# Side-chain replacements in an antibody Fv against a sigma factor 70 region 4 protein

The target was an RNA polymerase sigma factor 70 region 4 type 2 domain-containing protein from Actinomycetota, possibly a single domain of the full protein.

Target sequence: MRAKVAQSHSKLRHMSEPKTLAEVLAALPDEERIILVMHYLRSMPPSEIAQKLGVPERSVTAVIAIGKARLSKALGL

The binder was an antibody Fv, numbered here sequentially along each chain.

Starting design: VH: QVQLVQSGAEVKKPGSSVKVSCKASGGDFDKHEISWVRQAPGQGLEYLGWIVPVDDNTKYNEKFKGRVTITADKSTSTAYMELSSLRSEDTAVYYCARSPLIIFPRRSENYWGQGTMVTVSS VL: DVVMTQSPLSLPVTLGQPASISCRSSQSLPNTFFGTNLYWFQQRPGQSPRRLIYKVSNRDSGVPDRFSGSGSGTDFTLKISRVEAEDVGVYYCMQDQNDRRTFGQGTKLEIK

This is the structural model for those sequences.
Amino acid sequence: MRAKVAQSHSKLRHMSEPKTLAEVLAALPDEERIILVMHYLRSMPPSEIAQKLGVPERSVTAVIAIGKARLSKALGL
Amino acid sequence: QVQLVQSGAEVKKPGSSVKVSCKASGGDFDKHEISWVRQAPGQGLEYLGWIVPVDDNTKYNEKFKGRVTITADKSTSTAYMELSSLRSEDTAVYYCARSPLIIFPRRSENYWGQGTMVTVSS
Amino acid sequence: DVVMTQSPLSLPVTLGQPASISCRSSQSLPNTFFGTNLYWFQQRPGQSPRRLIYKVSNRDSGVPDRFSGSGSGTDFTLKISRVEAEDVGVYYCMQDQNDRRTFGQGTKLEIK
């Protein structure tokens, strides 16, 4: 696990400005970040993520939905 | 402190429907799962189904397929379970329960409502 | 569906003595990155159920350390090292594999 604020780059940008993808991912709990990385970067479907992690598929899809909303807000979409 | 408060007891006739509410307090309603469990007098626990409010995803016990509908209202932090075509064997206490989406990390808490007695009598 | 079979179904115990409840699943419950989806619940007379143990062996908050869980594969056990009067009630195991939750039949613990 890598520290969320590894370089001490506090958000000097105004809070309304879009964040980078790296900043959003680094802010997530490890469990949520793992699921989002598996889904979006490794193109893994929710059922496979659930099987590999031992997390109910309903939880995987919910985490993806929450993460999608966070990414959309943070990236200015 | 999280609390789940259910609607009051109901007496119903066979063939009718019942809708039980479960109001959750304590925040983060859409980041949790709400499930429904019933217990007939002198019997064990039986799962009815669950809902994940953030994406309205649901799944029902196939024993009740077609008779159970579970919904959630995020604006009031309230989940609902509706059971239709009631029979005398549906007489039971109905419970709602709330769990985090991911169990085992730091948010491993499980809360239950007080139960709602539904009596179906002819 | 995965069938959960508990034994014994009735468990009379003398105060202060240990108790052990077995739960067997009809299919192996895999141990994965986040553990095994096997849970124990307690229901005291006249009360709602409460979860005692999550992921086989982790006690929920406020659960006394005389309760412990163990097991893997198809065989799981809940132990109470020294039974107290407040432990009277029905104990259920539950599995949550593949979004299809099922409970065991329950084990009624009574004081002799």
């Amino acid at each position: 696990m890598r520290a969320k604020v590894a370089q001490s780059h506090s958000k000097l940008r105004h809070m309304s400005e879009p964040k980078t993808l790296a900043e959003v991912l680094a802010a997530l709990p490890d469990e949520e970040r793992i699921i989002l990385v598996m889904h979006y970067l490794r193109s893994m479907p929710p059922s496979e993520i659930a099987q590999k992690l031992g997390v109910p598929e309903r939880s995987v899809t919910a985490v993806i939905a929450i993460g999608k909303a966070r990414l959309s807000k943070a990236l200015g979409l | 402190q999280v609390q789940l408060v259910q609607s009051g007891a109901e007496v119903k006739k066979p063939g009718s429907s019942v809708k039980v509410s479960c109001k959750a307090s304590g925040g983060d309603f859409d980041k949790h799962e709400i499930s429904w469990v019933r217990q007939a007098p002198g019997q064990g626990l039986e799962y009815l189904g669950w809902i994940v409010p953030v994406d309205d995803n649901t799944k029902y016990n196939e024993k009740f397929k077609g008779r159970v509908t579970i919904t959630a209202d995020k604006s009031t932090s309230t989940a609902y379970m509706e059971l239709s075509s009631l029979r005398s064997e549906d007489t039971a206490v109905y419970y709602c329960a709330r769990s985090p989406l991911i169990i085992f990390p730091r948010r491993s808490e499980n809360y239950w409502g007080q139960g709602t007695m539904v009596t179906v009598s002819s | 569906d995965v069938v959960m079979t508990q034994s014994p179904l009735s468990l009379p115990v003398t105060l202060g003595q240990p108790a052990s409840i077995s739960c067997r699943s009809s299919q192996s419950l895999p141990n994965t990155f986040f553990g095994t989806n096997l849970y124990w619940f307690q229901q005291r007379p006249g009360q709602s159920p409460r979860r005692l143990i999550y992921k086989v062996s982790n006690r929920d908050s406020g659960v006394p350390d005389r309760f412990s869980g163990s097991g893997s594969g198809t065989d799981f056990t809940l132990k109470i090292s020294r039974v107290e009067a407040e432990d009277v009630g029905v104990y259920y195991c539950m599995q949550d594999q593949n979004d299809r939750r099922t409970f065991g039949q329950g084990t009624k613990l009574e004081i002799k």

The site centred on a short target loop, Gly54 to Pro56, and its flanking helices, one carrying Lys52 and Leu53 and the other Arg58, Ser59, Ala62 and Ile66. Target Glu31 and Ile35 joined in from another helical stretch. Every structure and outcome here was computed, so predictions rather than assays settled each comparison.

## Light Asp96Glu

Replacing light Asp96 with glutamate in CDR-L3 left predicted affinity about the same. Both acids formed a salt bridge with target Arg58, which suggests room for the extra methylene. Elsewhere, light Thr32 lost its hydrogen bond to the target Gly54 backbone and light Asp99 stopped packing against Arg58, at no evident net cost. The start remained the running best.

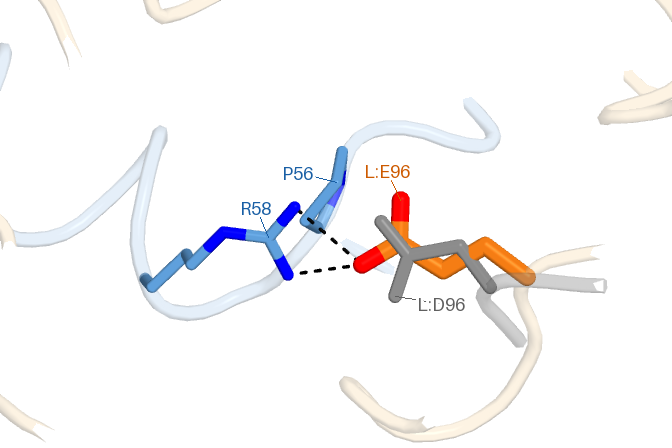
Light Asp96Glu beside target Pro56 and Arg58, with the old side chain gray, the new one orange and target residues blue. These views use one predicted model apiece and draw its polar contacts as dashes; the text counts only contacts that most of the models share.

## Heavy Ile102Arg

Heavy Ile102Arg, in CDR-H3, underperformed in silico. Isoleucine had rested against target Glu31 and Val63, whereas the arginine design could not be placed reliably. Although a nearby glutamate might seem to invite arginine, the position probably suited a compact hydrophobic group better than a long charged one. Isoleucine stayed.

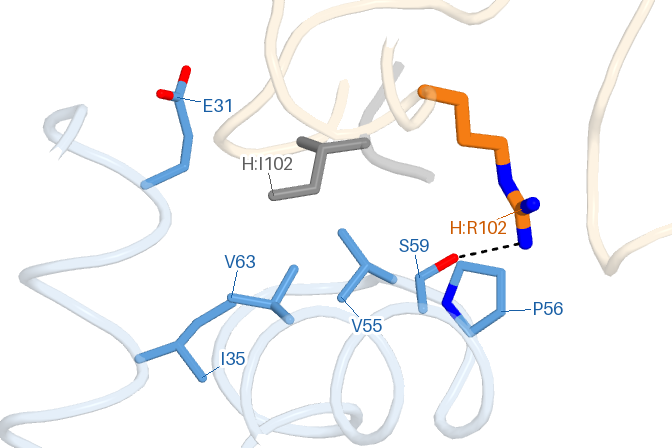
Heavy Ile102Arg among target Glu31, Ile35, Val55, Ser59 and Val63.

## Heavy Arg106Ser

Predicted affinity held level with heavy Arg106Ser, further along CDR-H3. The arginine had formed a salt bridge with target Glu31, and serine made no consistent contact. That ion pair apparently contributed little, as can happen when water competes for both charges. The replacement was not carried forward.

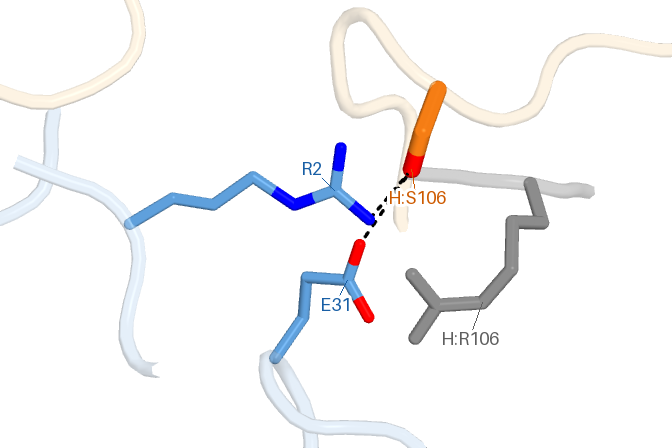
Heavy Arg106Ser with target Arg2 and Glu31, the old binder superimposed on the new pose.

## Light Phe34Leu

The CDR-L1 design light Phe34Leu matched the running best in silico. Phenylalanine had packed against target Glu31 and Val55, while leucine leaned on target Leu53. Both made the same backbone-to-backbone hydrogen bond with Leu53, so another hydrophobic side chain seemed able to stand in for the ring. Phenylalanine was retained.

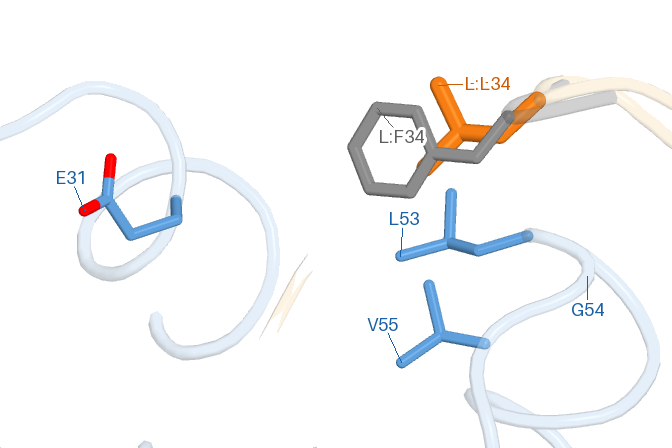
Light Phe34Leu next to target Glu31, Leu53, Gly54 and Val55.

## Heavy Leu101Ser

With heavy Leu101Ser in CDR-H3, predicted affinity fell. Leucine had made a backbone hydrogen bond to target Ser59 and lain against target Ala62. Serine offers much less nonpolar surface to cover that helix face, a plausible cause, though the new pose was too uncertain to confirm it. The design was set aside.

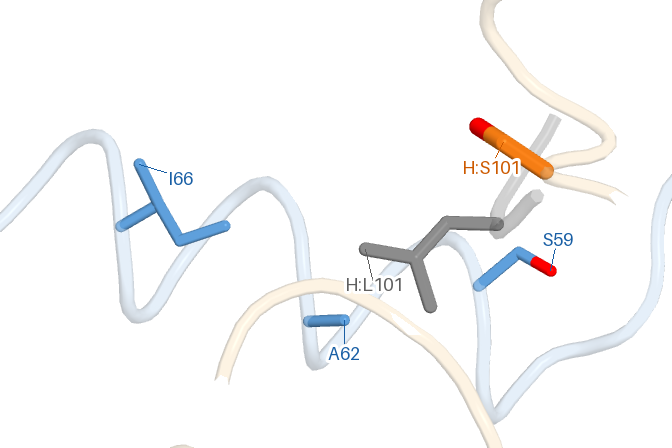
Heavy Leu101Ser facing target Ser59, Ala62 and Ile66.

## Heavy Glu33Ile

Heavy Glu33Ile, in CDR-H1, was predicted to diminish binding. The glutamate had been one of the acids salt-bridged to target Arg58, and no dependable pose emerged with isoleucine. A hydrocarbon side chain cannot balance a guanidinium charge, so losing the ion pair was the likely problem. Glutamate stayed.

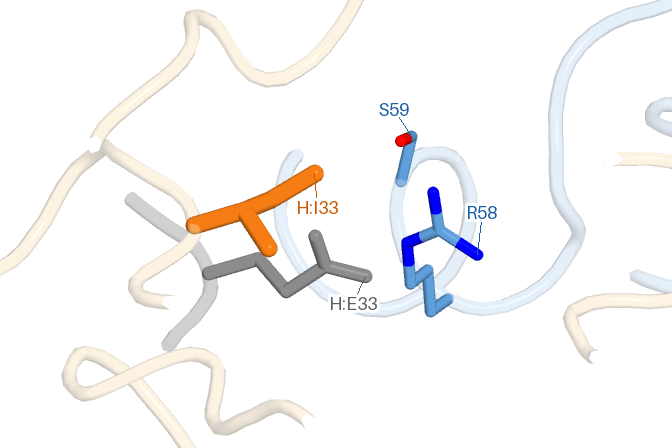
Heavy Glu33Ile near target Arg58 and Ser59.

## Heavy Asp55Tyr

Predicted affinity was lower for heavy Asp55Tyr in CDR-H2. Aspartate had hydrogen-bonded to target Thr61, but the tyrosine design gave no trustworthy arrangement to compare. The ring may have been too bulky, or the short polar contact may have mattered. The running best was unchanged.

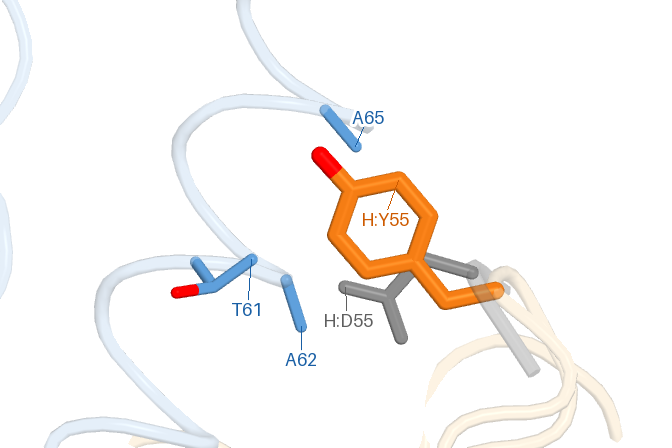
Heavy Asp55Tyr alongside target Thr61, Ala62 and Ala65.

## Light Phe33Ser

Light Phe33Ser, in CDR-L1, made no appreciable difference to predicted affinity. The ring had sat against target Ile34 and Leu53, whereas serine only grazed Leu53. This hydrophobic contact therefore seemed dispensable, a reminder that a visible contact need not carry much weight. The start was still the running best.

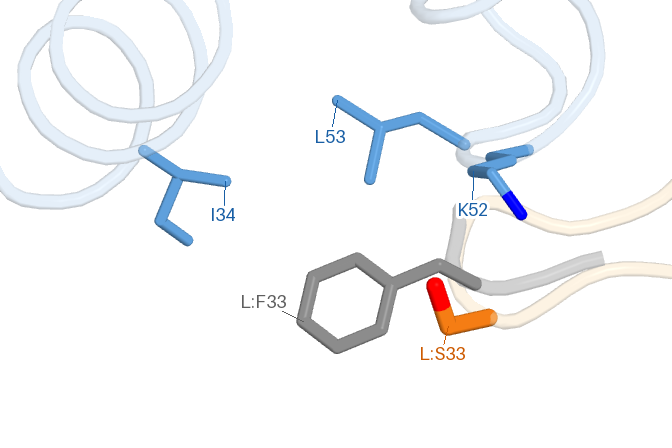
Light Phe33Ser with target Ile34, Lys52 and Leu53.

## Light Thr32Gly

Predicted affinity rose sharply with light Thr32Gly in CDR-L1. Threonine had hydrogen-bonded to the backbone of target Leu53 and Gly54 and packed against Gly54. Glycine only brushed target Gln51 through Gly54, but neighbouring light Phe33 gained a backbone-to-backbone hydrogen bond with target Lys52.

Glycine takes up little room and allows backbone angles that a branched residue resists, so it probably let the two main chains fit together better. This design became the running best.

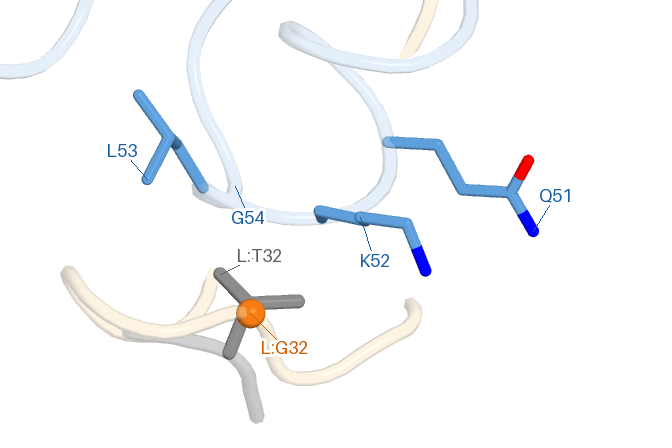
Light Thr32Gly against target Gln51, Lys52, Leu53 and Gly54.

## Light Asp96Leu

Added to the glycine design, light Asp96Leu in CDR-L3 underperformed in silico. Leucine traded the salt bridge with target Arg58 for packing against target Pro56. Arg58 also lost its salt bridge with heavy Glu33, its packing with heavy Val52 and its proximity to light Arg101.

New contacts, from heavy Asn57 to Arg58 and from heavy Lys31 to target Ile66, did not compensate. Since glutamate had been tolerated here, a negative charge probably helped hold Arg58 in position. Aspartate was kept.

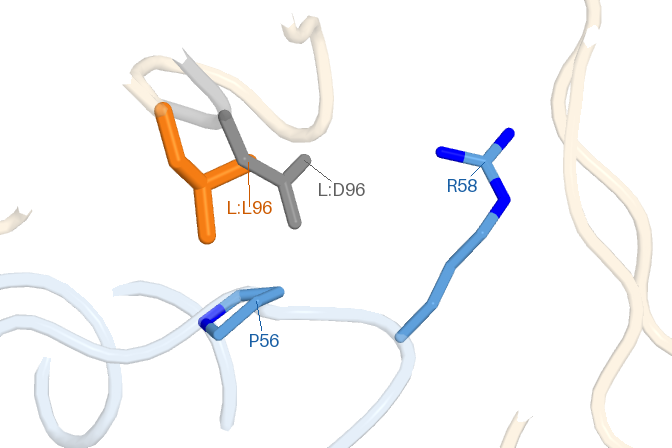
Light Asp96Leu beside target Pro56 and Arg58.

## Light Phe34Arg

Light Phe34Arg lowered predicted affinity and was not kept. This CDR-L1 residue preserved its backbone hydrogen bond and packing with target Leu53 but lost target Val55. Light Asp99 also came against the like-charged target Glu57, and heavy Leu101 gained packing with target Ser59. Leucine had given up Val55 without penalty in the earlier background, so placing a charge on a hydrophobic patch was a likelier cause than that loss alone.

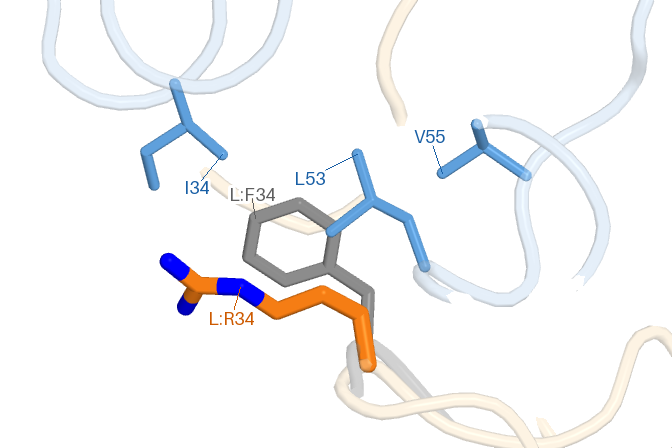
Light Phe34Arg near target Ile34, Leu53 and Val55.

## Heavy Leu101Lys

The CDR-H3 replacement heavy Leu101Lys was predicted to diminish binding. Leucine's hydrogen bond to target Ser59 and packing with target Ala62 both vanished, and lysine found no lasting partner. Heavy Ile102 also left target Val63, and light Asn37 lost its bond to the target Gly54 backbone. New packing, including heavy Ile103 against target Ile35 and Val55, suggested that the loop had shifted into a poorer fit. Leucine stayed.

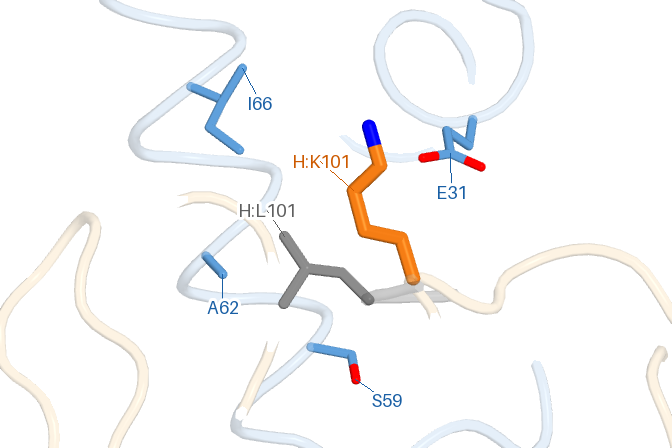
Heavy Leu101Lys with target Glu31, Ser59, Ala62 and Ile66.

## Heavy Phe104Ile

Heavy Phe104Ile, in CDR-H3, outperformed the running best in silico. Phenylalanine had scarcely reached target Glu31, whereas isoleucine packed against it. Glutamate has methylene groups that can support such contact, and the smaller, branched side chain may have settled there more easily than a rigid ring. The replacement joined light Thr32Gly in the running best.

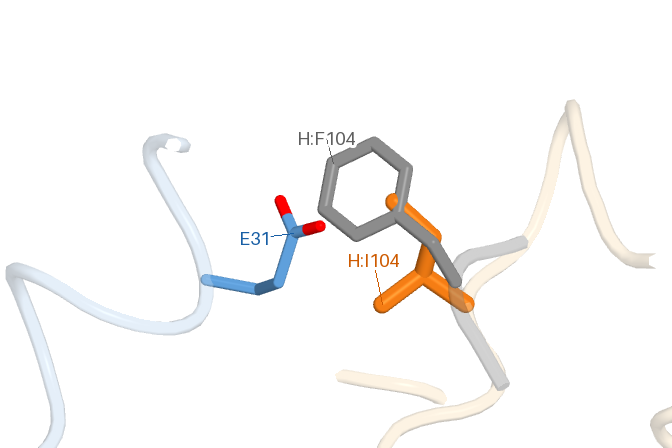
Heavy Phe104Ile next to target Glu31.

## Light Gly32Thr

Light Gly32Thr restored the starting CDR-L1 residue, and predicted affinity fell steeply. Threonine recovered its hydrogen bonds to the backbone of target Leu53 and Gly54, along with its Gly54 packing. However, light Phe33 lost a main-chain hydrogen bond with Leu53, and light Asp99 moved near target Glu57. In both directions, then, the outcome followed the neighbour's backbone pairing, which apparently outweighed threonine's own contacts. Glycine was retained.

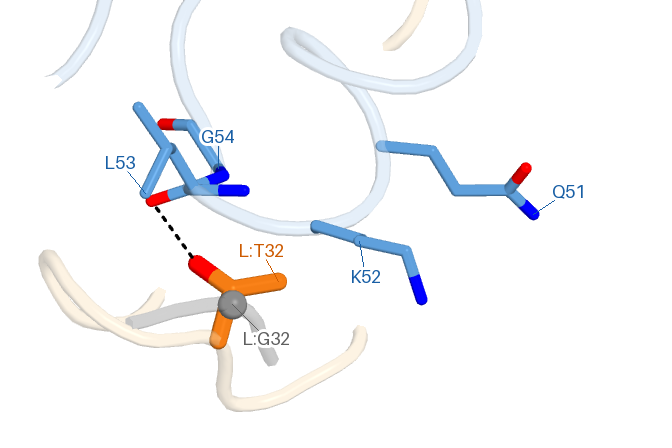
Light Gly32Thr beside target Gln51, Lys52, Leu53 and Gly54.

## Heavy Leu101His

Predicted affinity was far lower with heavy Leu101His in CDR-H3. Histidine held neither the bond to target Ser59 nor the contact with target Ala62. Heavy Ile103 displaced heavy Ile102 from target Glu31 and Ile35, and light Asn37 lost its bond to target Gly54. A flat, polar ring seemed a poor substitute for leucine, with effects reaching both chains. The design was dropped.

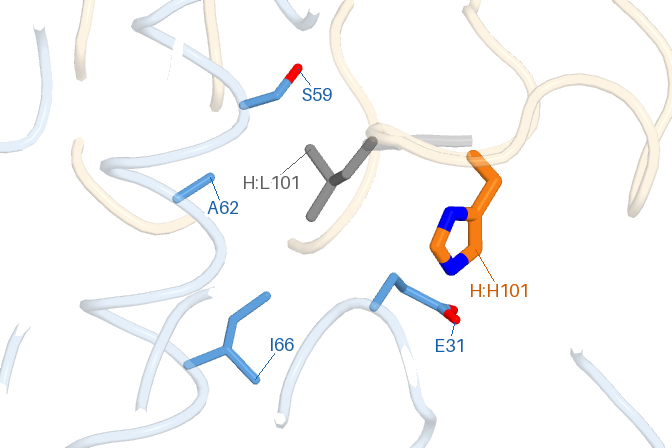
Heavy Leu101His among target Glu31, Ser59, Ala62 and Ile66.

## Heavy Leu101Arg

At the same position, heavy Leu101Arg underperformed in silico. Arginine preserved the backbone hydrogen bond to target Ser59 but lacked the packing against target Ala62, so the bond alone appeared insufficient. Taken with serine, lysine and histidine, this pointed to a need for nonpolar bulk on that helix face. Leucine remained.

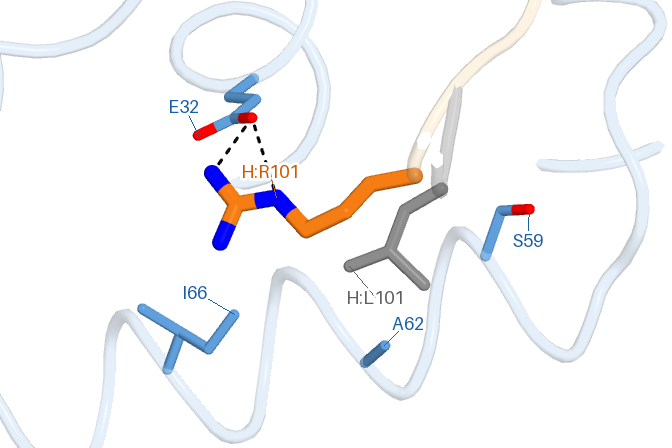
Heavy Leu101Arg facing target Glu32, Ser59, Ala62 and Ile66.

## Light Arg101Val

On the other chain, light Arg101Val in CDR-L3 was predicted to boost binding. The binder's arginine had put a positive charge close to target Arg58, while valine made only a glancing contact there. Relief of that repulsion was the simplest explanation, although heavy Arg107 also gained a salt bridge with target Glu31. The gain came despite light Asp99 approaching the like-charged target Glu57. This design became the running best.

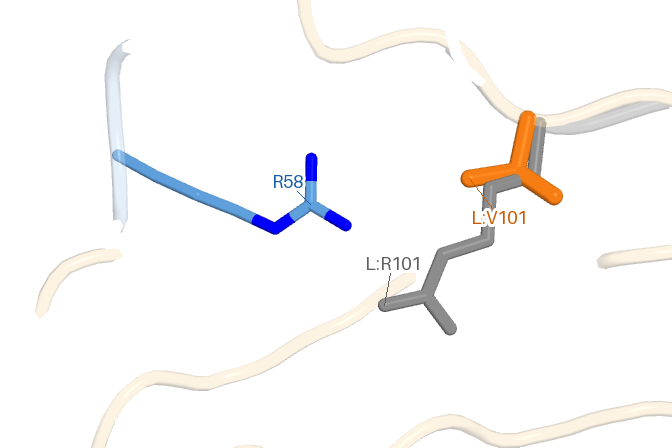
Light Arg101Val next to target Arg58.

## Heavy Ile104Thr

Heavy Ile104Thr, in CDR-H3, performed about as well as the running best in silico. Threonine packed against target Glu31 as isoleucine had, though heavy Ile102 lost contact with target Ser59. Both residues branch at the beta carbon, so compact shape may have mattered more here than hydrophobicity. Isoleucine was kept.

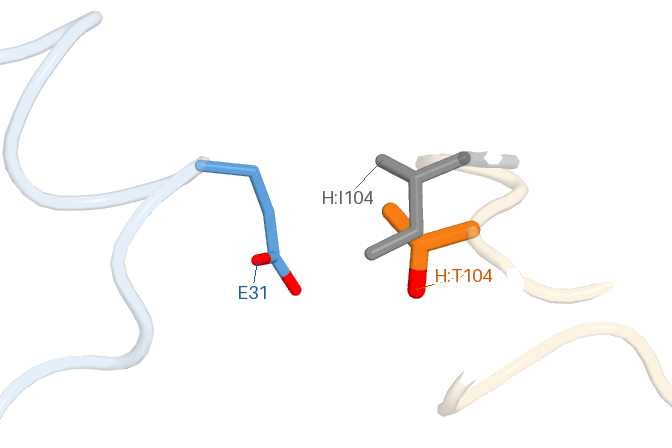
Heavy Ile104Thr beside target Glu31.

## Light Thr32Gly, heavy Phe104Ile and light Arg101Val together

The best design overall carried these three replacements. Its predicted affinity was far higher than that of the start, and its interface was modelled with confidence.

Final design: VH: QVQLVQSGAEVKKPGSSVKVSCKASGGDFDKHEISWVRQAPGQGLEYLGWIVPVDDNTKYNEKFKGRVTITADKSTSTAYMELSSLRSEDTAVYYCARSPLIIIPRRSENYWGQGTMVTVSS VL: DVVMTQSPLSLPVTLGQPASISCRSSQSLPNGFFGTNLYWFQQRPGQSPRRLIYKVSNRDSGVPDRFSGSGSGTDFTLKISRVEAEDVGVYYCMQDQNDRVTFGQGTKLEIK

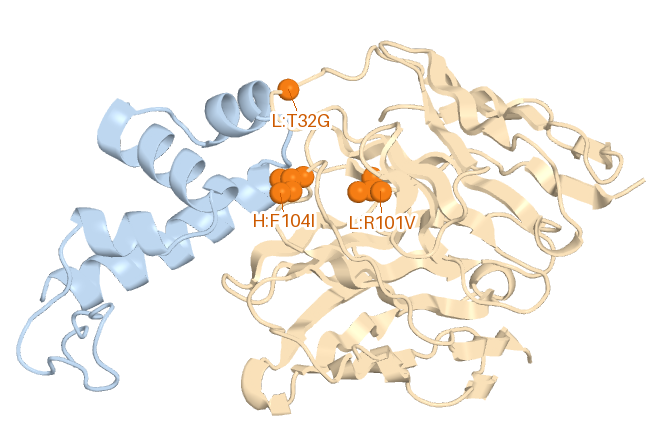
The whole final complex, with the target pale blue, the binder pale orange and the side chains that differ from the start as orange spheres.

## What this target wants from a binder

Around target Arg58, the predictions favored an acidic pocket. Heavy Glu33, light Asp96 and light Asp99 supplied salt bridges, while heavy Trp50 and Val52 supplied packing. Either acid served at light 96, and neutral valine was preferred to arginine at light 101.

Along target Lys52 to Gly54, they favored backbone pairing, with glycine at light 32 and main-chain hydrogen bonds from light 33 and 34. In the starting background, light 33 tolerated serine and light 34 tolerated leucine.

In CDR-H3, they favored leucine at heavy 101 against target Ala62, isoleucine at heavy 102 against the patch around target Val63, and a compact branched residue at heavy 104 beside target Glu31.

The choices to avoid, by these predictions, were hydrophobic replacements for the acids at heavy 33 and light 96, threonine at light 32, tyrosine at heavy 55, polar or positive side chains at heavy 101, and arginine at heavy 102, light 34 or light 101.